# Designing a minibinder around a loop phenylalanine

Near the end of the target chain, a loop holds up a phenylalanine: broad, flat, greasy and ready to be covered. Much of this binder's third helix gathers around it. The target is a bacterial Fe2OG dioxygenase domain-containing protein, and the binder is a 72-residue minibinder.

Target sequence: MREITKGLRPPTRHGNNERKRAAEVGNAVRYPSDHKTFLEQCRAAGQARPTPLLLKYGEGDYNCLHQDLYGTIAFPLQLTVLLSLPQEDFKGGEFVLTEQRPRMQSRVEVVSLSQGEGVVFAVNQRPVRGKRGVYRVGMRHGVSCFRSGRRFTLGIIFHDAA

Starting binder sequence: MSDIIRRALAEYFKIDHNARIKFFYAEGDVDESVRKELQELLRQLARPEDDEEVIERLYRVLARLYEEHDGI

Predicted starting complex, target first:
Amino acid sequence: MREITKGLRPPTRHGNNERKRAAEVGNAVRYPSDHKTFLEQCRAAGQARPTPLLLKYGEGDYNCLHQDLYGTIAFPLQLTVLLSLPQEDFKGGEFVLTEQRPRMQSRVEVVSLSQGEGVVFAVNQRPVRGKRGVYRVGMRHGVSCFRSGRRFTLGIIFHDAA
Amino acid sequence: MSDIIRRALAEYFKIDHNARIKFFYAEGDVDESVRKELQELLRQLARPEDDEEVIERLYRVLARLYEEHDGI
């Protein structure tokens, strides 16, 4: 039985590095109808380390802009749920998304979340309709530096890591 | 499930039961039935009893959302 709490770790002050960006998103691959089958595909590809996390942040913590890509197989969407109360339990620690269109600099979106609110976002890229058809926008996410307090989030990544 | 997770979830259930979801994937609004299903699952996710079942159901809904929006 998999536990939702596996992989619980405090974030580092320097955040995640980018060693795991070699993976391709599973473009054009249909995803199995059930998660257990998808995880078996991950395991067969050498991705057997669980990724679902409860994250605890405290003063001075942050997470650098990154993507949760850990091998050749990735589920295209992930979910984060804020469990702590902004301004009461913590200050700082904003959830941040960036989008980078081809050959352009990144744009930033500071995602304001209330306690109990979730956000679904793209692990790697999202489709955008342009004048000449659909193109892909790269996405990264991170957490700004905490000024005070404690923040808990539930981060759900549907693929395993290598 | 660790005691830290259970305590955080217990506080969540005492304070706010309004499980809203923001989407940063495809352009346009998410189908209302998908939104409602995700919101209910998110509310259930805060309860520790069936976290594997809730995760499995979240996967299925998000896989449908991905296919609905052309999966590109």
């Amino acid at each position: 039985m998999r536990e939702i709490t596996k992989g619980l770790r405090p974030p580092t002050r320097h955040g995640n590095n980018e060693r795991k960006r070699a993976a391709e998103v599973g473009n054009a691959v249909r995803y199995p109808s059930d998660h257990k089958t998808f995880l078996e595909q991950c395991r067969a590809a050498g991705q057997a380390r669980p990724t679902p996390l409860l994250l605890k942040y405290g003063e001075g913590d942050y997470n650098c802009l990154h993507q949760d890509l850990y091998g050749t197989i990735a589920f295209p969407l992930q979910l984060t749920v804020l469990l702590s109360l902004p301004q009461e339990d913590f200050k700082g620690g904003e959830f941040v998304l960036t989008e980078q269109r081809p050959r352009m600099q990144s744009r930033v979106e500071v995602v304001s979340l209330s306690q109990g609110e979730g956000v679904v976002f793209a692990v790697n890229q999202r489709p955008v309709r342009g004048k000449r058809g659909v193109y892909r926008v790269g996405m990264r996410h991170g957490v700004s530096c905490f000024r005070s307090g404690r923040r808990f989030t539930l981060g759900i990544i549907f693929h395993d890591a290598a | 499930m660790s005691d830290i997770i259970r305590r955080a979830l217990a506080e969540y259930f005492k304070i706010d039961h309004n499980a809203r979801i923001k989407f940063f994937y495809a352009e346009g609004d998410v189908d209302e039935s998908v939104r409602k299903e995700l919101q209910e699952l998110l509310r259930q996710l805060a309860r520790p009893e069936d976290d594997e079942e809730v995760i499995e159901r979240l996967y299925r809904v998000l896989a449908r959302l991905y296919e609905e929006h052309d999966g590109i």

That phenylalanine is target Phe158. In the starting model, binder Ile55, Leu58, Tyr59 and Leu62 all pack against it. Elsewhere, the binder's only strand pairs with a target strand through backbone hydrogen bonds at Gly118, Val120 and Ala122.

Each design below changes the parent sequence, meaning the best one so far. The structures are computed models, and whether a change helps or hurts binding is likewise a computational prediction, not a measured result.

## Met1Thr and Tyr12Asn

Problem: Can two loop positions, the binder's first residue and Tyr12, give up large side chains for small polar ones?

Solution: The design is predicted to bind about as well as the parent sequence, which stays unchanged. Met1 packs on target Ile4, whereas Thr1 contacts target Met1 and hydrogen-bonds to its backbone. Tyr12 packs on target Gln115 and Gly116; Asn12 keeps only a hydrogen bond from its own backbone to Gln115. The new polar contacts may offset the lost packing.

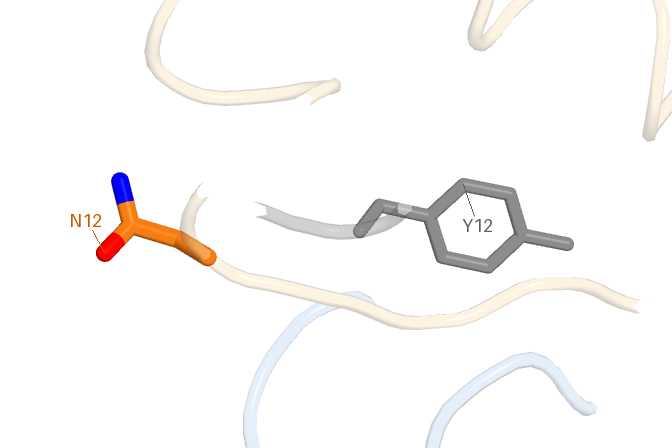
Tyr12Asn in the binder, with the old side chain in gray and the new one in orange; no target residue, which would be blue, is close enough to be drawn. Throughout, dashed lines are the polar contacts of just the one model drawn; some don't hold up in repeat predictions, and the text doesn't count them.

## Ile15Phe and Ala26Glu

Problem: What happens when a loop isoleucine becomes a larger phenylalanine and a strand alanine becomes a charged glutamate?

Solution: This pair is predicted to diminish binding, so neither substitution is kept. Position 15 has no lasting target contact before or after, and Glu26 only grazes target Pro127. The losses fall on neighbors: Phe24 gives up packing on Phe121 and its backbone pairing with Ala122, and Tyr25 loses a backbone hydrogen bond to Arg126. A bulky charge at position 26 may disturb the strand, but the pair cannot be separated.

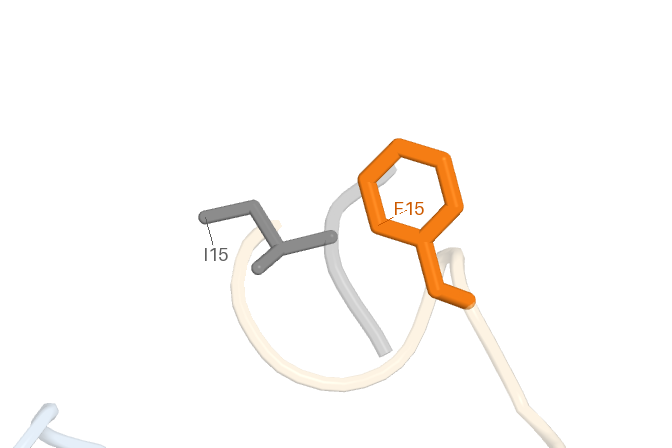
Ile15Phe in the binder loop, with no target residue close enough to be drawn.

## Lys22Tyr and Tyr25Phe

Problem: Both positions lie on the binder's strand. Does it gain from trading a lysine for tyrosine and a tyrosine for phenylalanine?

Solution: The design outperforms the parent sequence in silico, and both substitutions carry forward. Lys22 hydrogen-bonds to the backbone of target Ser112; Tyr22 gives that up to pack on Leu113 and Glu117, while the backbone pairing with Gly118 and Val120 survives. Phe25 leaves Arg126 and Pro127 but keeps Leu77 and Ala122 and adds Phe121. Less polar side chains probably suit this largely greasy surface, though the pair shares the credit.

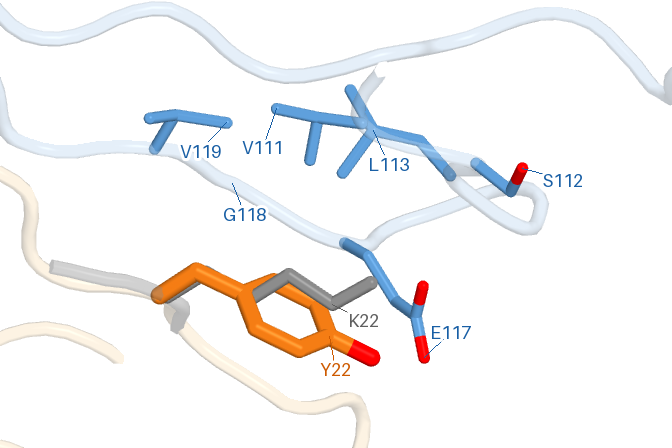
Lys22Tyr on the binder strand, near target Leu113, Glu117 and Gly118.

## Phe13Leu and Leu58Ala

Problem: Can a loop phenylalanine and a leucine in the third helix both be trimmed?

Solution: Binding is predicted to weaken, and the parent sequence stands. Phe13 has no lasting target contact, and Leu13 merely brushes Gly116. Both Leu58 and Ala58 pack on target Phe158, so the contact survives in name. Alanine is smaller, however, and probably covers less of that ring.

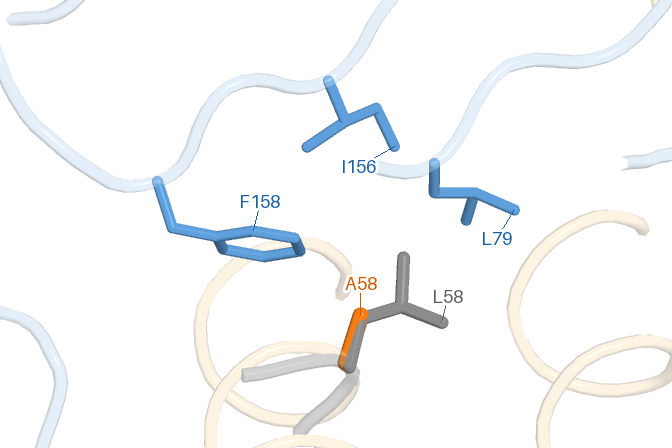
Leu58Ala in the third helix, near target Leu79, Ile156 and Phe158.

## Ile4Ala and Ala63Ser

Problem: How much do a first-helix isoleucine and a third-helix alanine matter when each is swapped for another small residue?

Solution: Very little, by prediction: the design roughly ties with the parent sequence, which is retained. Binder Ile4 makes only marginal contact with target Leu54, and Ala4 makes none. Ser63 packs on target Phe75 just as Ala63 does. Serine is nearly as small as alanine, which may be why it fits.

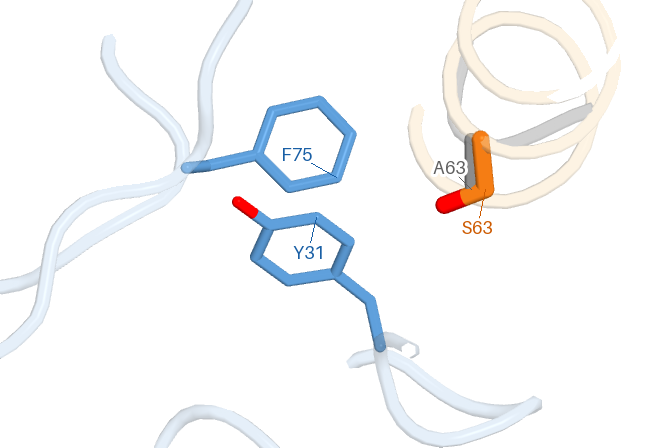
Ala63Ser in the third helix, beside target Tyr31 and Phe75.

## Ile4Val and Tyr59Phe

Problem: Tyr59 sits in the third helix. Does it need its hydroxyl group, when Ile4 is also shortened to valine?

Solution: Apparently not much: predicted binding is essentially level, and the parent sequence remains. Phe59 loses the hydrogen bond to the backbone of target Pro32 and the packing on that residue. It still packs on Asp34, His35, Phe38, Phe75 and Phe158. Val4 loses the faint touch on Leu54. The aromatic ring may matter more than the hydroxyl here.

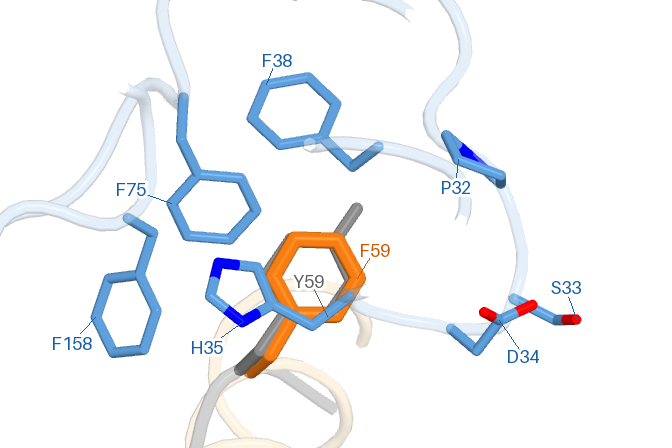
Tyr59Phe in the third helix, surrounded by target Pro32, His35, Phe38, Phe75 and Phe158.

## Tyr22Trp and Glu27Lys

Problem: If an aromatic residue can sit at strand position 22, can a larger one, while the loop glutamate at 27 turns positive?

Solution: The design underperforms the parent sequence in silico and is dropped. Trp22 moves from target Leu113 and Glu117 to Val111 and Val119, keeping its backbone pairing. Lys27 loses Glu27's packing on Val128 and its hydrogen bond to the backbone of Arg129, touching Val134 instead. A positive charge is probably unwelcome near Arg129, but tryptophan could share the blame.

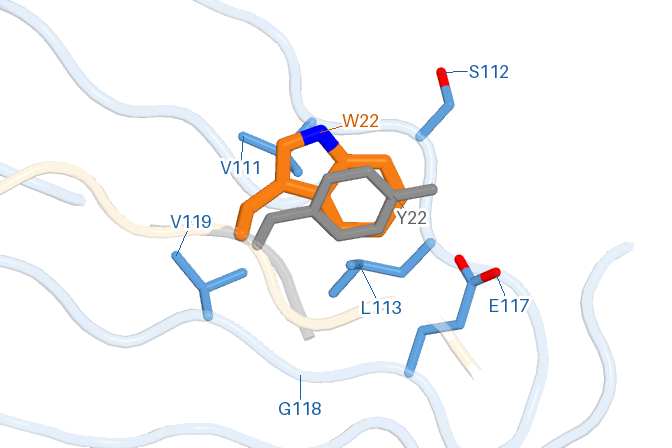
Tyr22Trp on the binder strand, near target Val111, Leu113, Glu117 and Val119.

## Ile4Tyr and Asp70Asn

Problem: Can position 4 in the first helix take a large aromatic residue while Asp70, in the closing loop, loses its charge?

Solution: The two designs are predicted to be nearly equal, so the parent sequence is kept. Tyr4 gains packing on target Ile4, Leu54 and Phe152. Asp70 forms a salt bridge with target Arg136, which Asn70 replaces with a hydrogen bond. The added packing may compensate for the lost charge pairing.

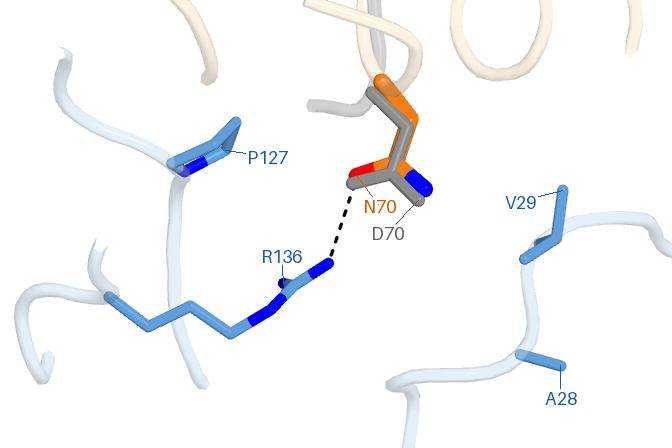
Asp70Asn in the closing loop, facing target Arg136.

## Arg20His and Tyr59Ile

Problem: Does position 59 need a ring, or will a greasy branched side chain do, with histidine replacing the loop arginine at 20?

Solution: Binding is predicted to diminish, and neither substitution is adopted. His20 preserves Arg20's packing on target Glu117 and backbone pairing with Gly118. Ile59 loses the hydrogen bond to the backbone of Pro32 and the contacts with Asp34 and Phe38, though it still reaches His35, Phe75 and Phe158. Without an aromatic ring, it probably covers this patch less well.

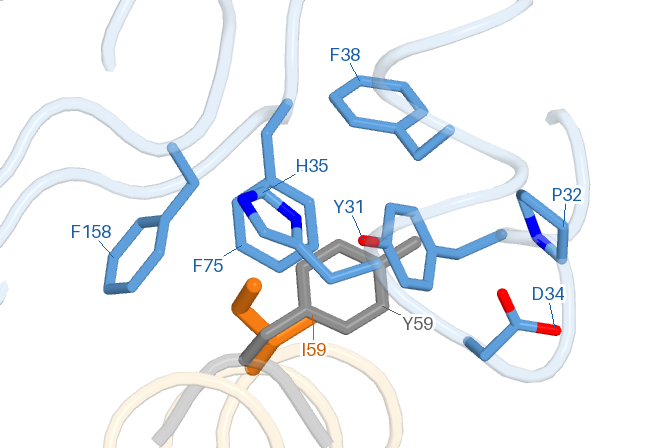
Tyr59Ile in the third helix, near target Pro32, Asp34, Phe38 and Phe158.

## Ile4Val and Phe24Ile

Problem: Phe24 lies mid-strand. Can isoleucine replace it, again alongside valine at position 4?

Solution: The prediction shows no real change, and the parent sequence holds. Phe24 packs on target Leu97, Glu109, Val111, Val119 and Phe121; Ile24 retains only Leu97 and Val119. Its backbone pairing with Val120 and Ala122 is intact, and neighboring Phe25 gains contact with Val120. Isoleucine is still greasy, which may be enough here.

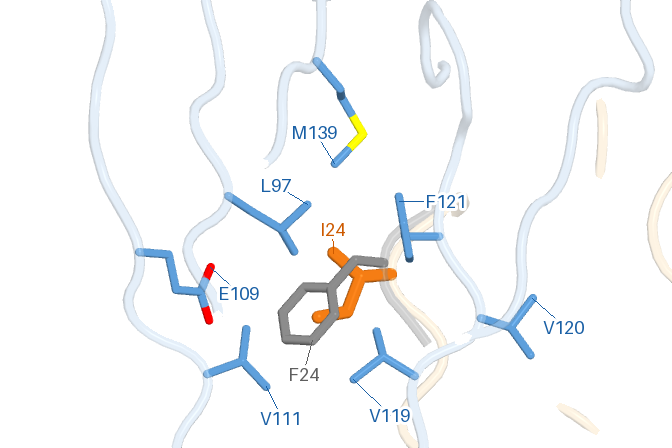
Phe24Ile on the binder strand, among target Leu97, Val111, Val119 and Phe121.

## Leu9Lys and Asp51Arg

Problem: What do two positive charges bring, one in the loop at position 9 and one in the third helix at 51?

Solution: The design is predicted to boost binding, and both substitutions join the parent sequence. Leu9 packs on target Leu83; Lys9 instead has a hydrogen bond from its backbone to Glu3. Position 51 has no lasting contact before or after. Nearby, Lys14 gains packing on Gln115, and Ile15 on Val81 and Leu83, while Tyr12 leaves Leu83. Lysine's charge may suit the area near Glu3, but the contacts do not explain any contribution from Arg51.

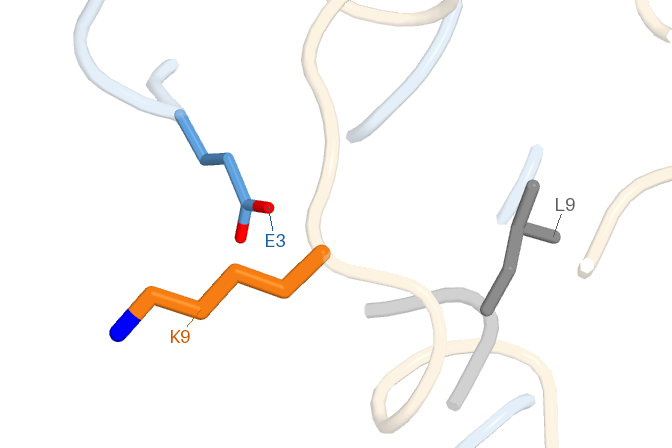
Leu9Lys in the binder loop, near target Glu3.

## Gly28Ile and Tyr59Trp

Problem: Can Tyr59 grow into tryptophan while the loop glycine at 28 becomes isoleucine?

Solution: This design falls far below the parent sequence in silico and is rejected. The contacts alone do not show why. Trp59 keeps the hydrogen bond to the backbone of target Pro32 and most of the packing, including Phe158, and position 28 touches nothing lasting in either version. Yet the whole binder shifts, and Ile5 loses Leu53, Lys14 loses Gln115 and Ile15 loses Val81. Added bulk at either position could be responsible.

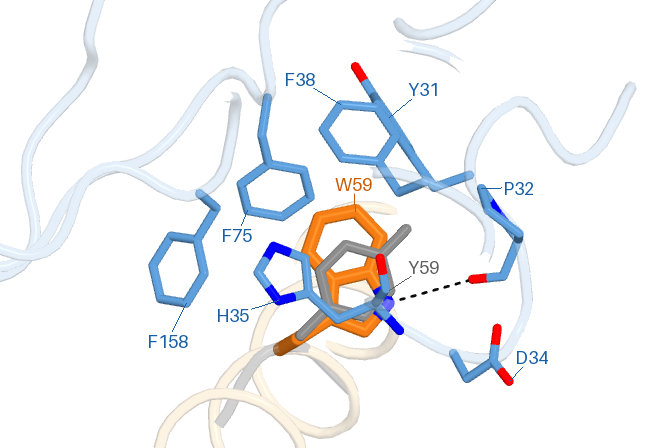
Tyr59Trp in the third helix, near target Pro32, His35, Phe38, Phe75 and Phe158.

## Lys14Glu and Leu62Met

Problem: Does it matter if the loop lysine at 14 reverses its charge and Leu62, in the third helix, becomes a more flexible methionine?

Solution: Yes, by prediction: binding declines and the parent sequence stays. Met62 packs on the same target residues as Leu62, namely Phe75, Leu77, Val120 and Phe158. Glu14 loses the contact with Gln115. The binder also moves, costing Ile5 its contact with Leu53 and Leu58 its contact with Leu79. The charge reversal may contribute, but this pair does not isolate it.

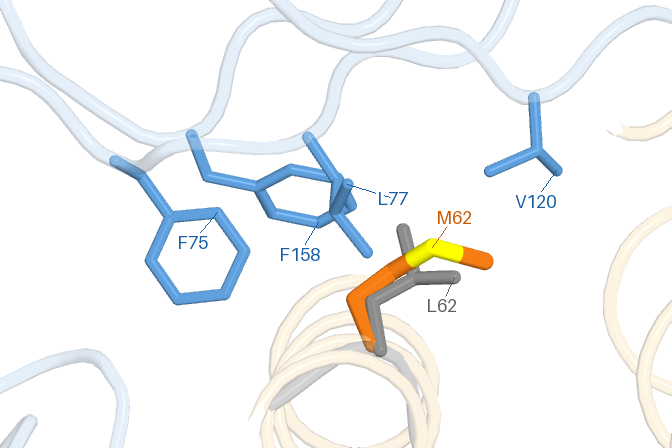
Leu62Met in the third helix, against target Phe75, Leu77, Val120 and Phe158.

## Leu45Phe and Glu56Phe

Problem: Can phenylalanine serve at position 45 in the second helix and replace a charged glutamate at 56 in the third?

Solution: Predicted binding barely differs, so the parent sequence is unchanged. Phe45 packs on target Leu154, where Leu45 has only a glancing touch. Glu56 hydrogen-bonds to the backbone of His35 and Lys36; Phe56 packs on both residues instead. Greasy contact may make up for the missing hydrogen bonds.

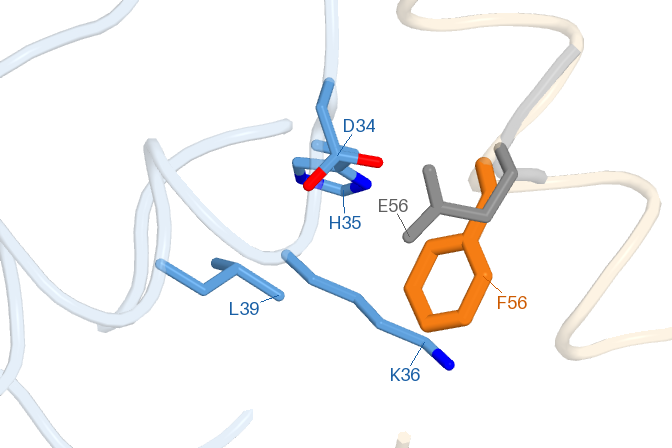
Glu56Phe in the third helix, beside target His35 and Lys36.

## Leu58Lys and Leu62Tyr

Problem: What if two leucines of the third helix become polar or larger, with lysine at 58 and tyrosine at 62?

Solution: The design is predicted to be far worse and is discarded. In the parent sequence, Leu58 packs on target Leu79 and Phe158, and Leu62 on Phe75, Leu77, Val120 and Phe158. The new model is too uncertain for its contacts to be read. A lysine charge is probably a poor match for such a greasy surface, though tyrosine may also contribute.

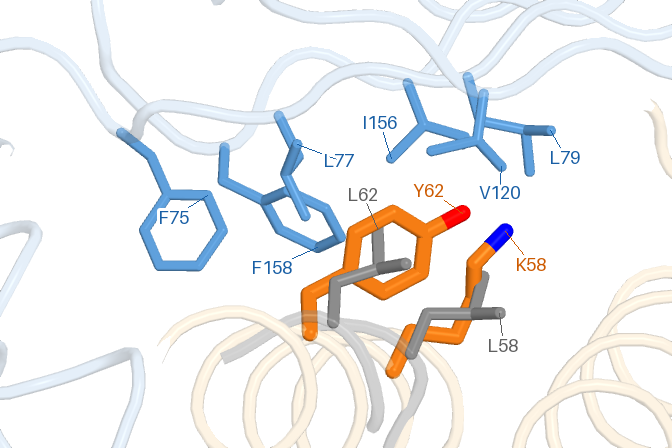
Leu58Lys and Leu62Tyr in the third helix, near target Phe75, Leu77, Leu79, Val120 and Phe158.

## Lys14Gln and Glu27Arg

Problem: Can the loop lysine at 14 become neutral while the loop glutamate at 27 becomes arginine?

Solution: The pair underperforms by a wide margin in silico, and the parent sequence is retained. Gln14 loses the contact with target Gln115. Arg27 loses packing on Val128 and Arg129, along with Glu27's hydrogen bond to the backbone of Arg129. The binder shifts as well, and Ile15 and Ala19 lose contacts. Positive charge near Arg129 is a plausible culprit, but not an isolated one.

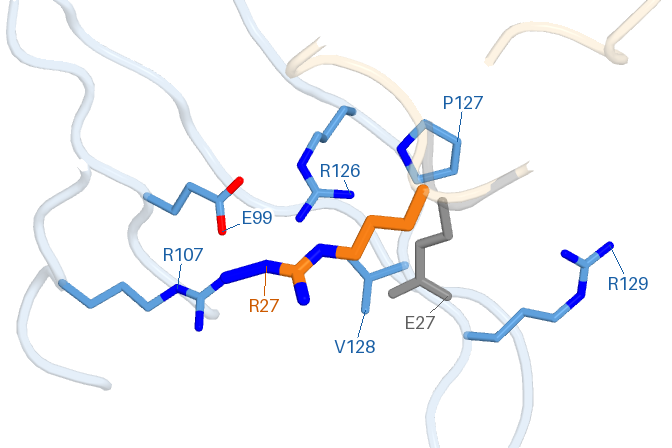
Glu27Arg in the binder loop, near target Arg126, Val128 and Arg129.

## The overall best design

The best design combines Leu9Lys, Lys22Tyr, Tyr25Phe and Asp51Arg, and is predicted to bind far better than the starting sequence.

Best binder sequence: MSDIIRRAKAEYFKIDHNARIYFFFAEGDVDESVRKELQELLRQLARPEDREEVIERLYRVLARLYEEHDGI

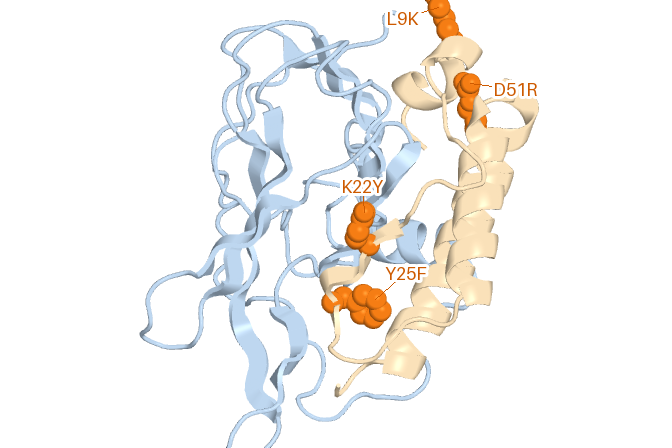
The whole complex, with the target in pale blue, the binder in pale orange and the side chains that differ from the start as orange spheres.

## What this target wants from a binder

The predictions favor a greasy third helix over Phe158 and its neighbors. Leucine looks best at 58 and 62, since every replacement tried there belongs to a weaker design, though always with a partner. Position 59 favors an aromatic ring of moderate size: phenylalanine is tolerated, while isoleucine and tryptophan appear only in losing pairs.

On the strand, the predictions favor backbone pairing with Gly118, Val120 and Ala122, plus tyrosine at 22 and phenylalanine at 25, a gain the two share. Position 24 seems to accept either phenylalanine or isoleucine.

In the loops, keep glutamate at 27, near Arg129, and lysine at 14, near Gln115; their replacements all sit in weaker designs, again never alone. Lysine at 9 and arginine at 51 are favored only as a pair. Position 4 looks permissive, from alanine to tyrosine.

The main things to avoid are positive charge at 27 and lysine at 58. Extra bulk at 28 or 59 also deserves caution, as does a change that leaves its own contacts intact but shifts the whole binder.